Minibinder design against RlpA

The target was the probable endolytic peptidoglycan transglycosylase RlpA from a Verrucomicrobiae bacterium.

Target sequence: MTEKWYALTGLAALAFLGVSCQSTSLTNSDFYEPARSSHGETQHGSASWYSVRTNGRRTASGVPLSDHEYTAAHRSLPFGTLVKVTNQRNGRSQIVRITDRGPYIRGRIIDVSKKTADELDMVRSGVIPVEIEVLRAPNQA

Starting binder sequence: MSVDEVIEKVFEILEEEGVEEAIEWLERYLEENGMDARKVAERMLEILDEYPDEEVPSEVYAVLRALYRNIDEYEEMVEEVRRRR

The predicted pose of the binder on its target:
Amino acid sequence: MTEKWYALTGLAALAFLGVSCQSTSLTNSDFYEPARSSHGETQHGSASWYSVRTNGRRTASGVPLSDHEYTAAHRSLPFGTLVKVTNQRNGRSQIVRITDRGPYIRGRIIDVSKKTADELDMVRSGVIPVEIEVLRAPNQA
Amino acid sequence: MSVDEVIEKVFEILEEEGVEEAIEWLERYLEENGMDARKVAERMLEILDEYPDEEVPSEVYAVLRALYRNIDEYEEMVEEVRRRR
Repeated sequence: MTEKWYALTGLAALAFLGVSCQSTSLTNSDFYEPARSSHGETQHGSASWYSVRTNGRRTASGVPLSDHEYTAAHRSLPFGTLVKVTNQRNGRSQIVRITDRGPYIRGRIIDVSKKTADELDMVRSGVIPVEIEVLRAPNQA
Repeated sequence: MSVDEVIEKVFEILEEEGVEEAIEWLERYLEENGMDARKVAERMLEILDEYPDEEVPSEVYAVLRALYRNIDEYEEMVEEVRRRR
């Protein structure tokens, strides 16, 4: 029973924590937003944050990750896209630039920089429900 | 090593040494052995889907990001840009 964070038994390592499919009330983007296109529309899901310490400085765009800039990772939005991220629990918002890819976990739609997490008051919580709204793609002519 | 064994090794290094060491080992292993980073990433996603986000250290998601950088992510980006057009 004194196993590491991940069991050495193979596939399902840490199922003993009573995982439920809904441990918190995640926002439902389908219910809130009827849009078919993700560009120029709102999306709902969860967000977390990451930092140079936990990620290193490499990003998918080649722009170094900085704990002092308002940036974020998104699975598919073009790099340079401006996105408004709203913390649904407290209503705080911050505009970020997409510079990285991910997160790749179901339900998590964006990972924000540490500076953004400070502005959204989400550093302690770690994972929060958010709404994101695409404001502008930078390479649109 | 099998994909599952690689993932277990990466998690071991991640816990013992840290995220940069784990990613460096993983990237070296994939290159030297010709293992498909996509298969590793997809398997890792399956494993992580069994855990609530709160249990997964942030560094694990950094490993996933590194895997996707090593997959031909520019090909996915090019395909997404082409799809936008």

All structures and outcomes here were computed, and none came from a binding measurement.

Trial 1 made Y68F, and the resulting complex was predicted to be less tight than that of the starting design, which remained the incumbent. In helix 4, the binder's Tyr68 had rested against the target's Tyr104, but the variant could not be placed reliably. Phenylalanine keeps the ring and drops the hydroxyl, so that group probably mattered, although the starting contacts did not show why.

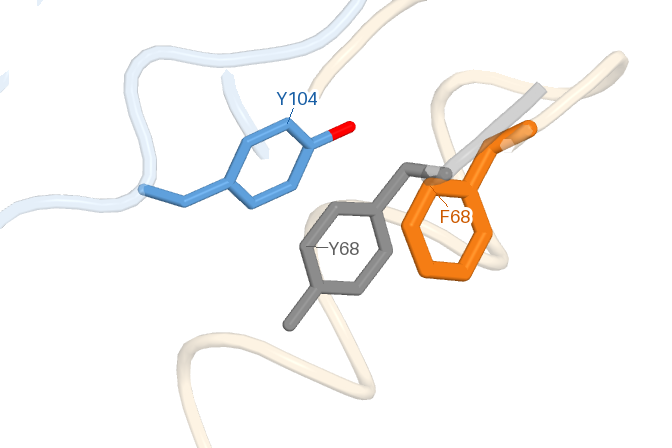
Y68F overlaid on the earlier pose beside the target's Tyr104, with the old side chain gray, the new one orange and target residues blue. Each close-up shows one of several predicted models, with close polar atoms joined by dashes; the description keeps to bonds found in a majority of the models.

Trial 2, Y51E+E59Q+R69Y, seemed to hurt predicted binding and was dropped. The binder's Tyr51 had no stable partner, its Glu59 lay against the target's Thr54, and its Arg69 touched the target's Ala60 and like-charged Arg58. Removing that possible repulsion might have been expected to help, but the combination had no dependable pose.

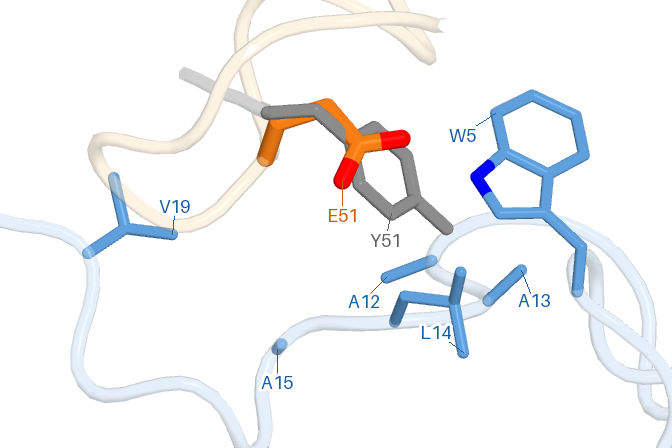
Y51E overlaid on the earlier pose, with target residues including Trp5, Ala12 and Leu14.

In trial 3, the E27R+E50I+D53E+V60T variant was predicted to bind less strongly than the incumbent, and was discarded. The binder's Glu27 and Asp53 had formed salt bridges with the target's Arg58 and Arg108, respectively, and its Val60 had touched the target's Trp5. The variant's placement was uncertain. Reversing the charge opposite Arg58 was a plausible cause, though not an isolated one.

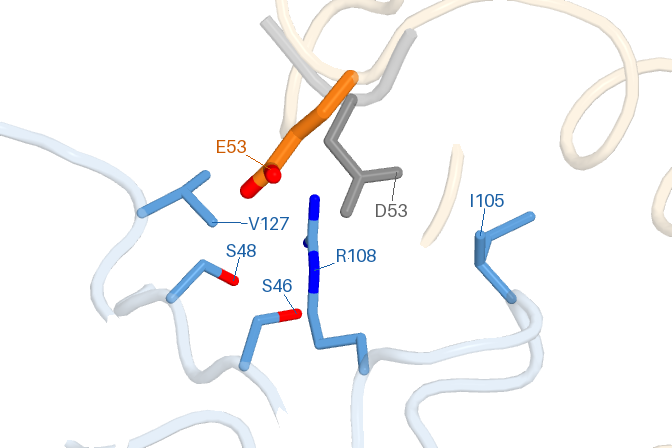
D53E overlaid on the earlier pose, with the target's Ser46, Ile105 and Arg108.

Trial 4 introduced D49E+E55K+E59M+R69Q, after which predicted affinity was reduced and the incumbent stayed. The binder's Asp49 had paired with the target's Arg106, and glutamate would hold that charge farther out. Binder positions 59 and 69 had also been in contact, unlike 55. No reliable complex emerged to separate these effects.

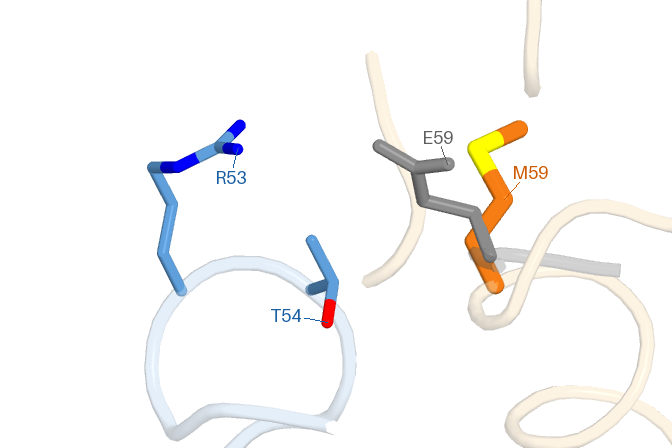
E59M overlaid on the earlier pose, with the target's Arg53 and Thr54.

When trial 5 introduced E16W+Y51I+D53Q+R84Y, predicted binding improved, and the variant became the incumbent. The pose shifted. At two previously unengaged positions, the binder's Trp16 and Ile51 met the target's Met1 and Leu8, respectively. The binder's Gln53 exchanged the salt bridge to the target's Arg108 for a hydrogen bond and also leaned on the target's Ile105, while binder position 84 still had no steady partner. Added nonpolar contact may have outweighed the lost charge pair, but the credit belonged to the set.

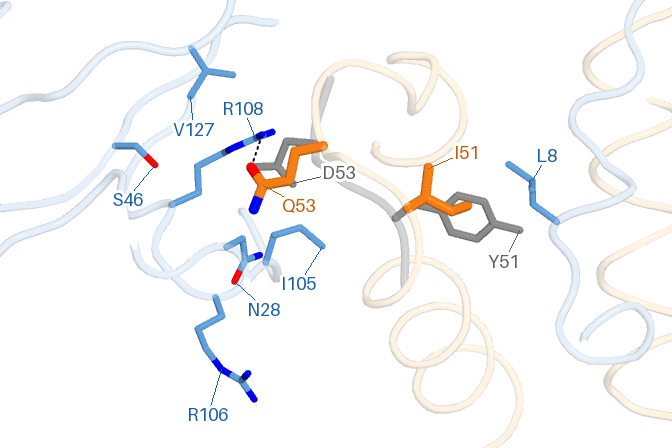
D53Q and Y51I, with target residues including Leu8, Ile105 and Arg108.

The L64A mutant of trial 6 showed greatly diminished predicted binding and was rejected. The binder's Leu64, in helix 4, had only grazed the target's Tyr104 and Ile105, yet alanine left no convincing pose. Such light contact hardly explained the loss, and the leucine's bulk may also have supported the binder's own helices.

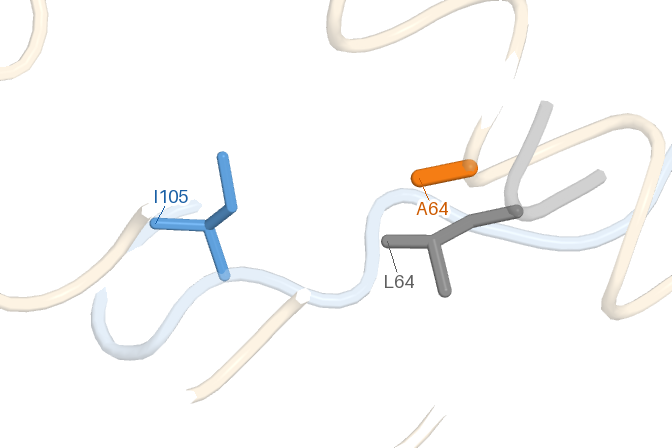
L64A, with the target's Ile105.

Trial 7 made R43S+I47T+A62Q, whose complex was predicted to be far less tight, so the incumbent stood. Of these binder residues, only Ala62 had a steady contact, with the target's Asn55. Glutamine may have been too large there, though the unresolved pose left the two helix 3 mutations as possible causes too.

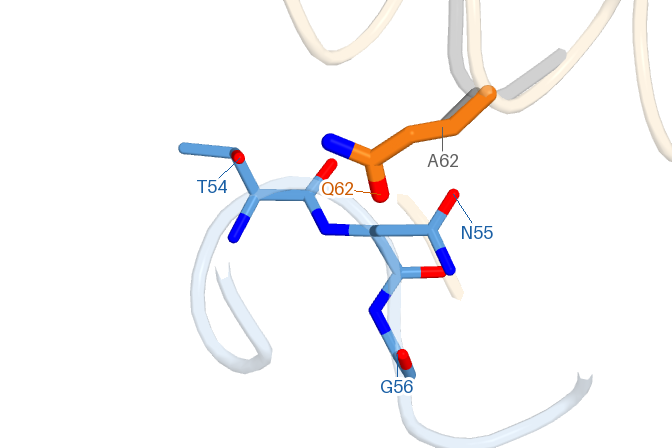
A62Q overlaid on the earlier pose, with the target's Thr54, Asn55 and Gly56.

Trial 8, E20R, appeared very damaging to predicted binding and was not kept. The binder's Glu20, in helix 2, had brushed the target's Gly56 and Arg57, and the variant found no settled position. With Arg58 next along the target chain, a positive charge here was probably repelled.

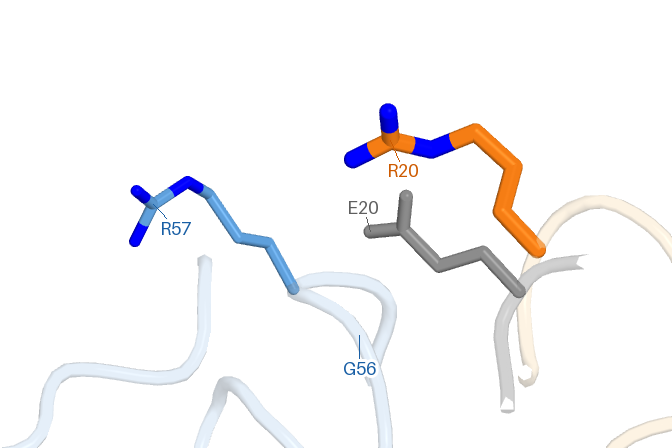
E20R, with the target's Gly56 and Arg57.

In trial 9, the Y61Q variant was predicted to bind more strongly and became the incumbent. In helix 4, the binder's Tyr61 had lain against the target's Ile105. Glutamine kept that contact, reached the target's Pro103 and Tyr104, and hydrogen-bonded to the Tyr104 backbone. A slimmer side chain with an amide tip apparently suited this loop, whose main chain offered a polar partner. Elsewhere, the binder's Ile47, Gln53 and Val56 gained contacts with the target's Ala12, Ser46 and Ile105, respectively.

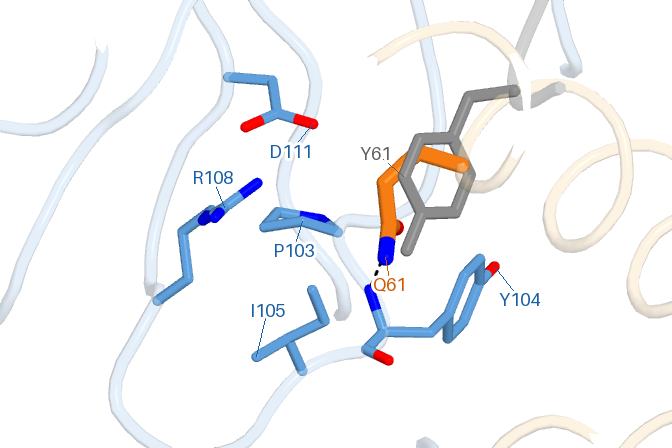
Y61Q, with target residues including Pro103, Tyr104 and Ile105.

After D4M+E46D+L64M in trial 10, predicted affinity improved, and all three mutations were carried forward. Binder position 4 traded the target's Phe16 for Ala12, a nonpolar neighbor well suited to methionine. The binder's Met64 kept the leucine's contact with the target's Tyr104, and its Asp46 remained peripheral. The binder's Gln53 and Glu54 also reached the target's Val127, and its Arg65 reached Tyr104. The gain could not be assigned to one mutation.

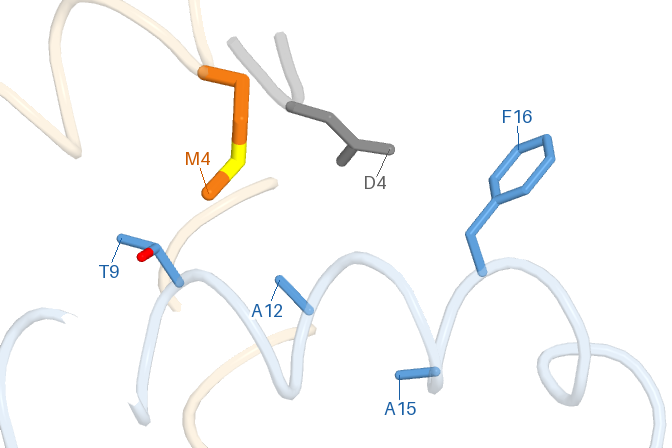
D4M, with the target's Thr9, Ala12, Ala15 and Phe16.

When trial 11 put E20R+E59I+Q61M into the incumbent, predicted binding weakened sharply, and the set was dropped. The variant could not be positioned with confidence. E20R had already been harmful alone, and methionine could not supply the hydrogen bond from the binder's Gln61 to the target's Tyr104 backbone. The binder's Glu59, which had touched the target's Trp5 and Thr54, was replaced too.

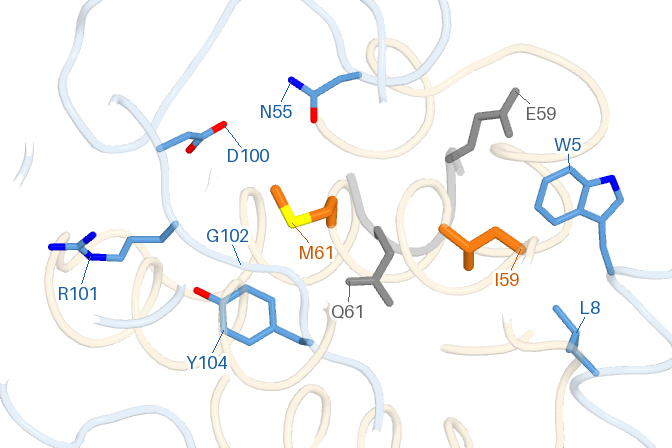
Q61M and E59I overlaid on the earlier pose, with target residues including Trp5, Asn55 and Tyr104.

The L14F+E27K+I71F mutant of trial 12 had much poorer predicted binding and was set aside. The binder's Leu14 and Ile71 had fitted against the target's Trp5 and Tyr32, respectively, where rigid rings may have caused crowding. Lysine at binder position 27 also reversed the charge facing the target's Arg58. No trustworthy pose distinguished these explanations.

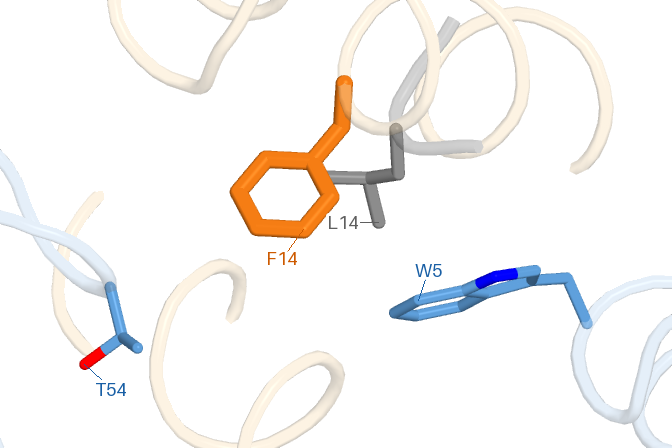
L14F overlaid on the earlier pose, with the target's Trp5 and Thr54.

Trial 13 made E8Y+E15S+E27F+Y68W, giving a complex predicted to be much looser than the incumbent's, and it was rejected. The binder's Tyr8 gained the target's Thr9, and its Ser15 stayed against the target's Trp5. However, the salt bridge to the target's Arg58 vanished, along with helix 2 contacts to the target's Thr54, Asn55 and Gly56. The binder's Tyr68 had by then been hydrogen-bonding to the target's Asn28. Tryptophan kept the target's Tyr32 and Tyr104 but lost Asn28 and Phe31, consistent with the value of the hydroxyl suggested by trial 1.

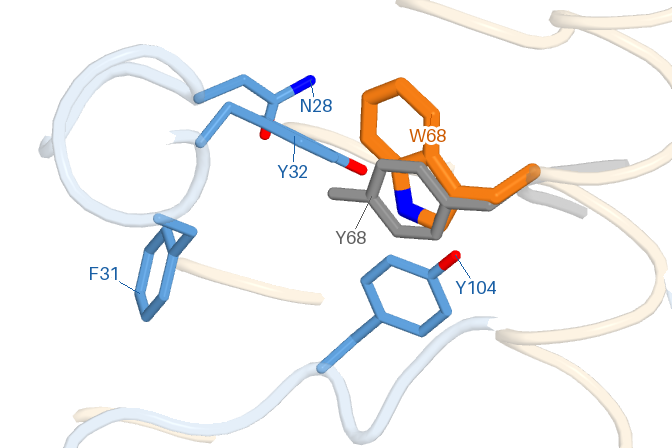
Y68W, with the target's Asn28, Phe31, Tyr32 and Tyr104.

Trial 14, A41T+Q61M+R69E, seemed to hurt predicted binding badly and was not adopted. The binder's Met61 still lay along the target's Tyr104 and Ile105, but without the backbone hydrogen bond, suggesting that shape alone was insufficient. The binder's Glu69 only skimmed the target's Ala60 and formed no salt bridge with Arg58. Binder position 41 lost a faint contact with the target's Asn28, while the binder's Leu45 and Gln53 lost the target's Tyr104 and Val127, respectively.

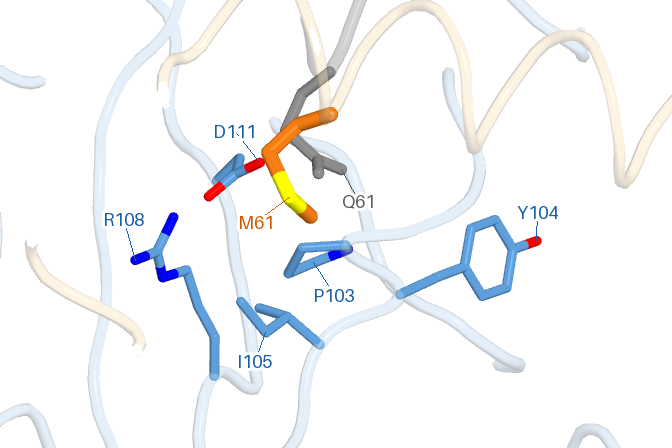
Q61M, with target residues including Pro103, Tyr104 and Ile105.

In trial 15, the P57V variant was predicted to bind less strongly, and the incumbent was retained. The binder's Pro57, in the loop before helix 4, had sat against the target's Lys4 and Trp5, whereas valine had no stable partner. The binder's Met4, Glu15 and Ile51 also lost contacts along the same target helix. Proline's ring probably both fitted the tryptophan and held the loop in shape.

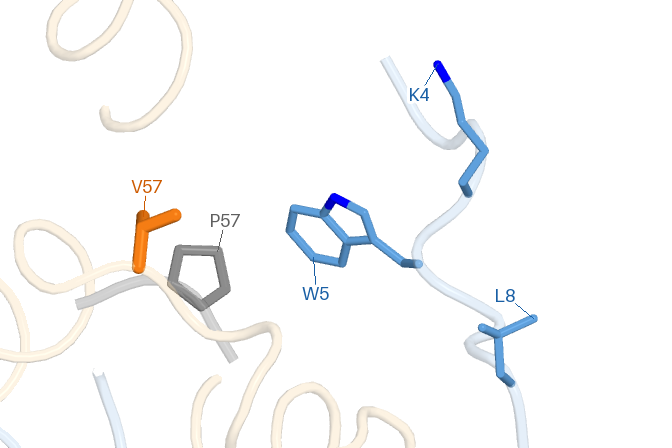
P57V, with the target's Lys4, Trp5 and Leu8.

After M4I+E55D+S58N+E59I in trial 16, predicted affinity fell steeply, and the variant was discarded. The binder's Ser58 had hydrogen-bonded to the target's Thr54, with its Glu59 alongside and its Met4 on the target's Ala12. Longer asparagine or branched isoleucine may have fitted poorly, but the pose was too uncertain to tell.

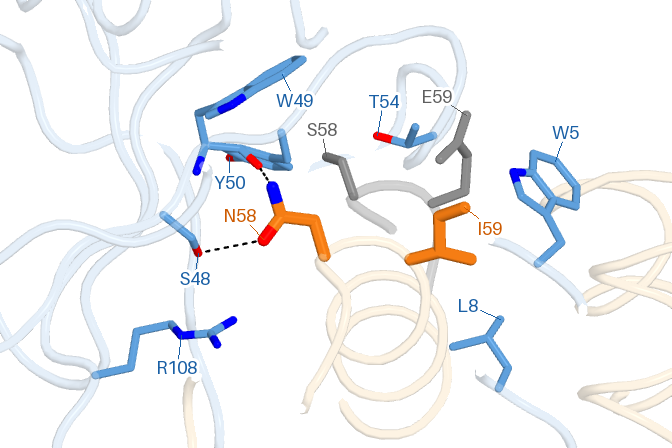
S58N and E59I, with target residues including Trp5, Tyr50 and Thr54.

When trial 17 introduced L14K+E27Y+I51N+Q61K, predicted binding was greatly weakened, and the incumbent stayed. Polar side chains replaced the binder's Leu14 and Ile51, which had covered the target's Trp5, Leu8 and Leu11. The acid facing the target's Arg58 and the amide facing its Tyr104 backbone were also removed. Any of these might explain the lack of a credible pose.

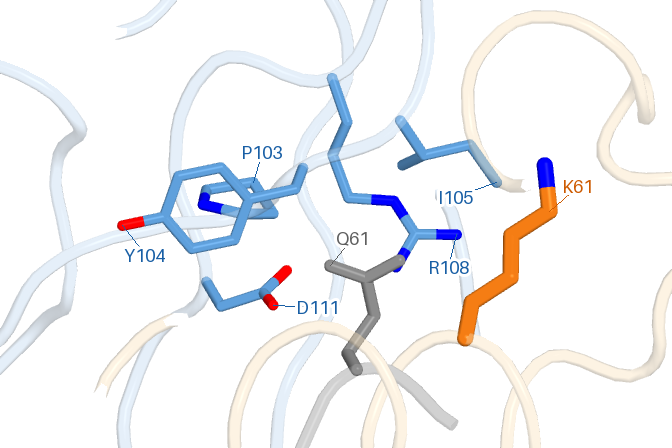
Q61K overlaid on the earlier pose, with target residues including Tyr104, Ile105 and Arg108.

The E42D mutant of trial 18 roughly preserved predicted binding and did not replace the incumbent. The binder's Glu42, in helix 3, had touched the target's Asn28, and the shorter aspartate no longer did so steadily. That contact apparently contributed little.

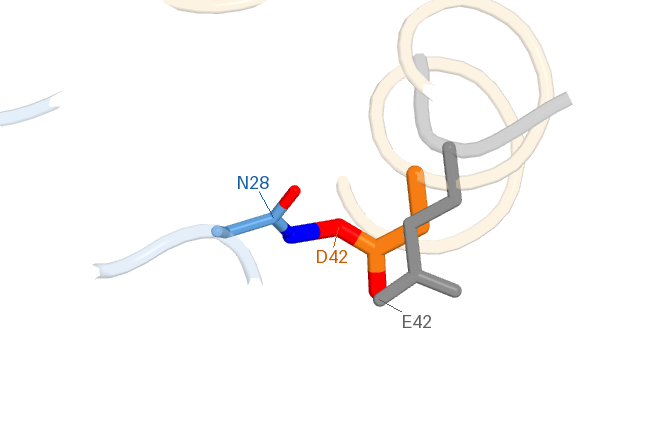
E42D, with the target's Asn28.

The best design overall came from trial 10 and carried D4M+E16W+E46D+Y51I+D53Q+Y61Q+L64M+R84Y. It was predicted to bind far better than the start, with a confidently modelled interface.

Final binder sequence: MSVMEVIEKVFEILEWEGVEEAIEWLERYLEENGMDARKVAERMLDILDEIPQEEVPSEVQAVMRALYRNIDEYEEMVEEVRRYR

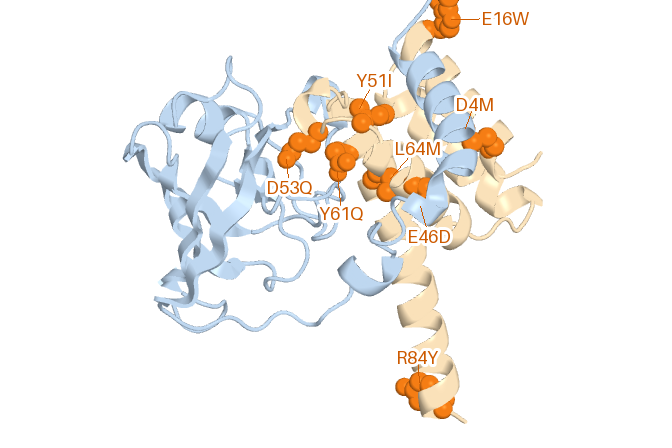
The whole final complex, with the target pale blue, the binder pale orange and side chains that differ from the start as orange spheres.

The predictions favored a binder whose helix 4 engaged the target's Tyr104 loop, with glutamine at 61 to bond to the backbone, a bulky nonpolar residue such as leucine or methionine at 64, and tyrosine at 68. The binder's Arg65, never mutated, paired with the target's Asp111 and hydrogen-bonded to its Asn55. Against the target's Trp5 helix, the predictions favored proline at binder position 57 and, on evidence from combined mutations only, nonpolar side chains at 4, 14 and 51.

The target's arginines were matched by acids at binder positions 20, 27 and 49, although neutral glutamine served at 53. Small residues at binder positions 58 and 62 accompanied the fit against the target's Thr54 and Asn55. The clearest things to avoid, each predicted to weaken binding on its own, were arginine at 20, valine at 57, alanine at 64 and loss of the hydroxyl at 68. Every set that replaced the binder's Glu27, Glu59 or Arg69 also fared worse, though none of those mutations was tried alone.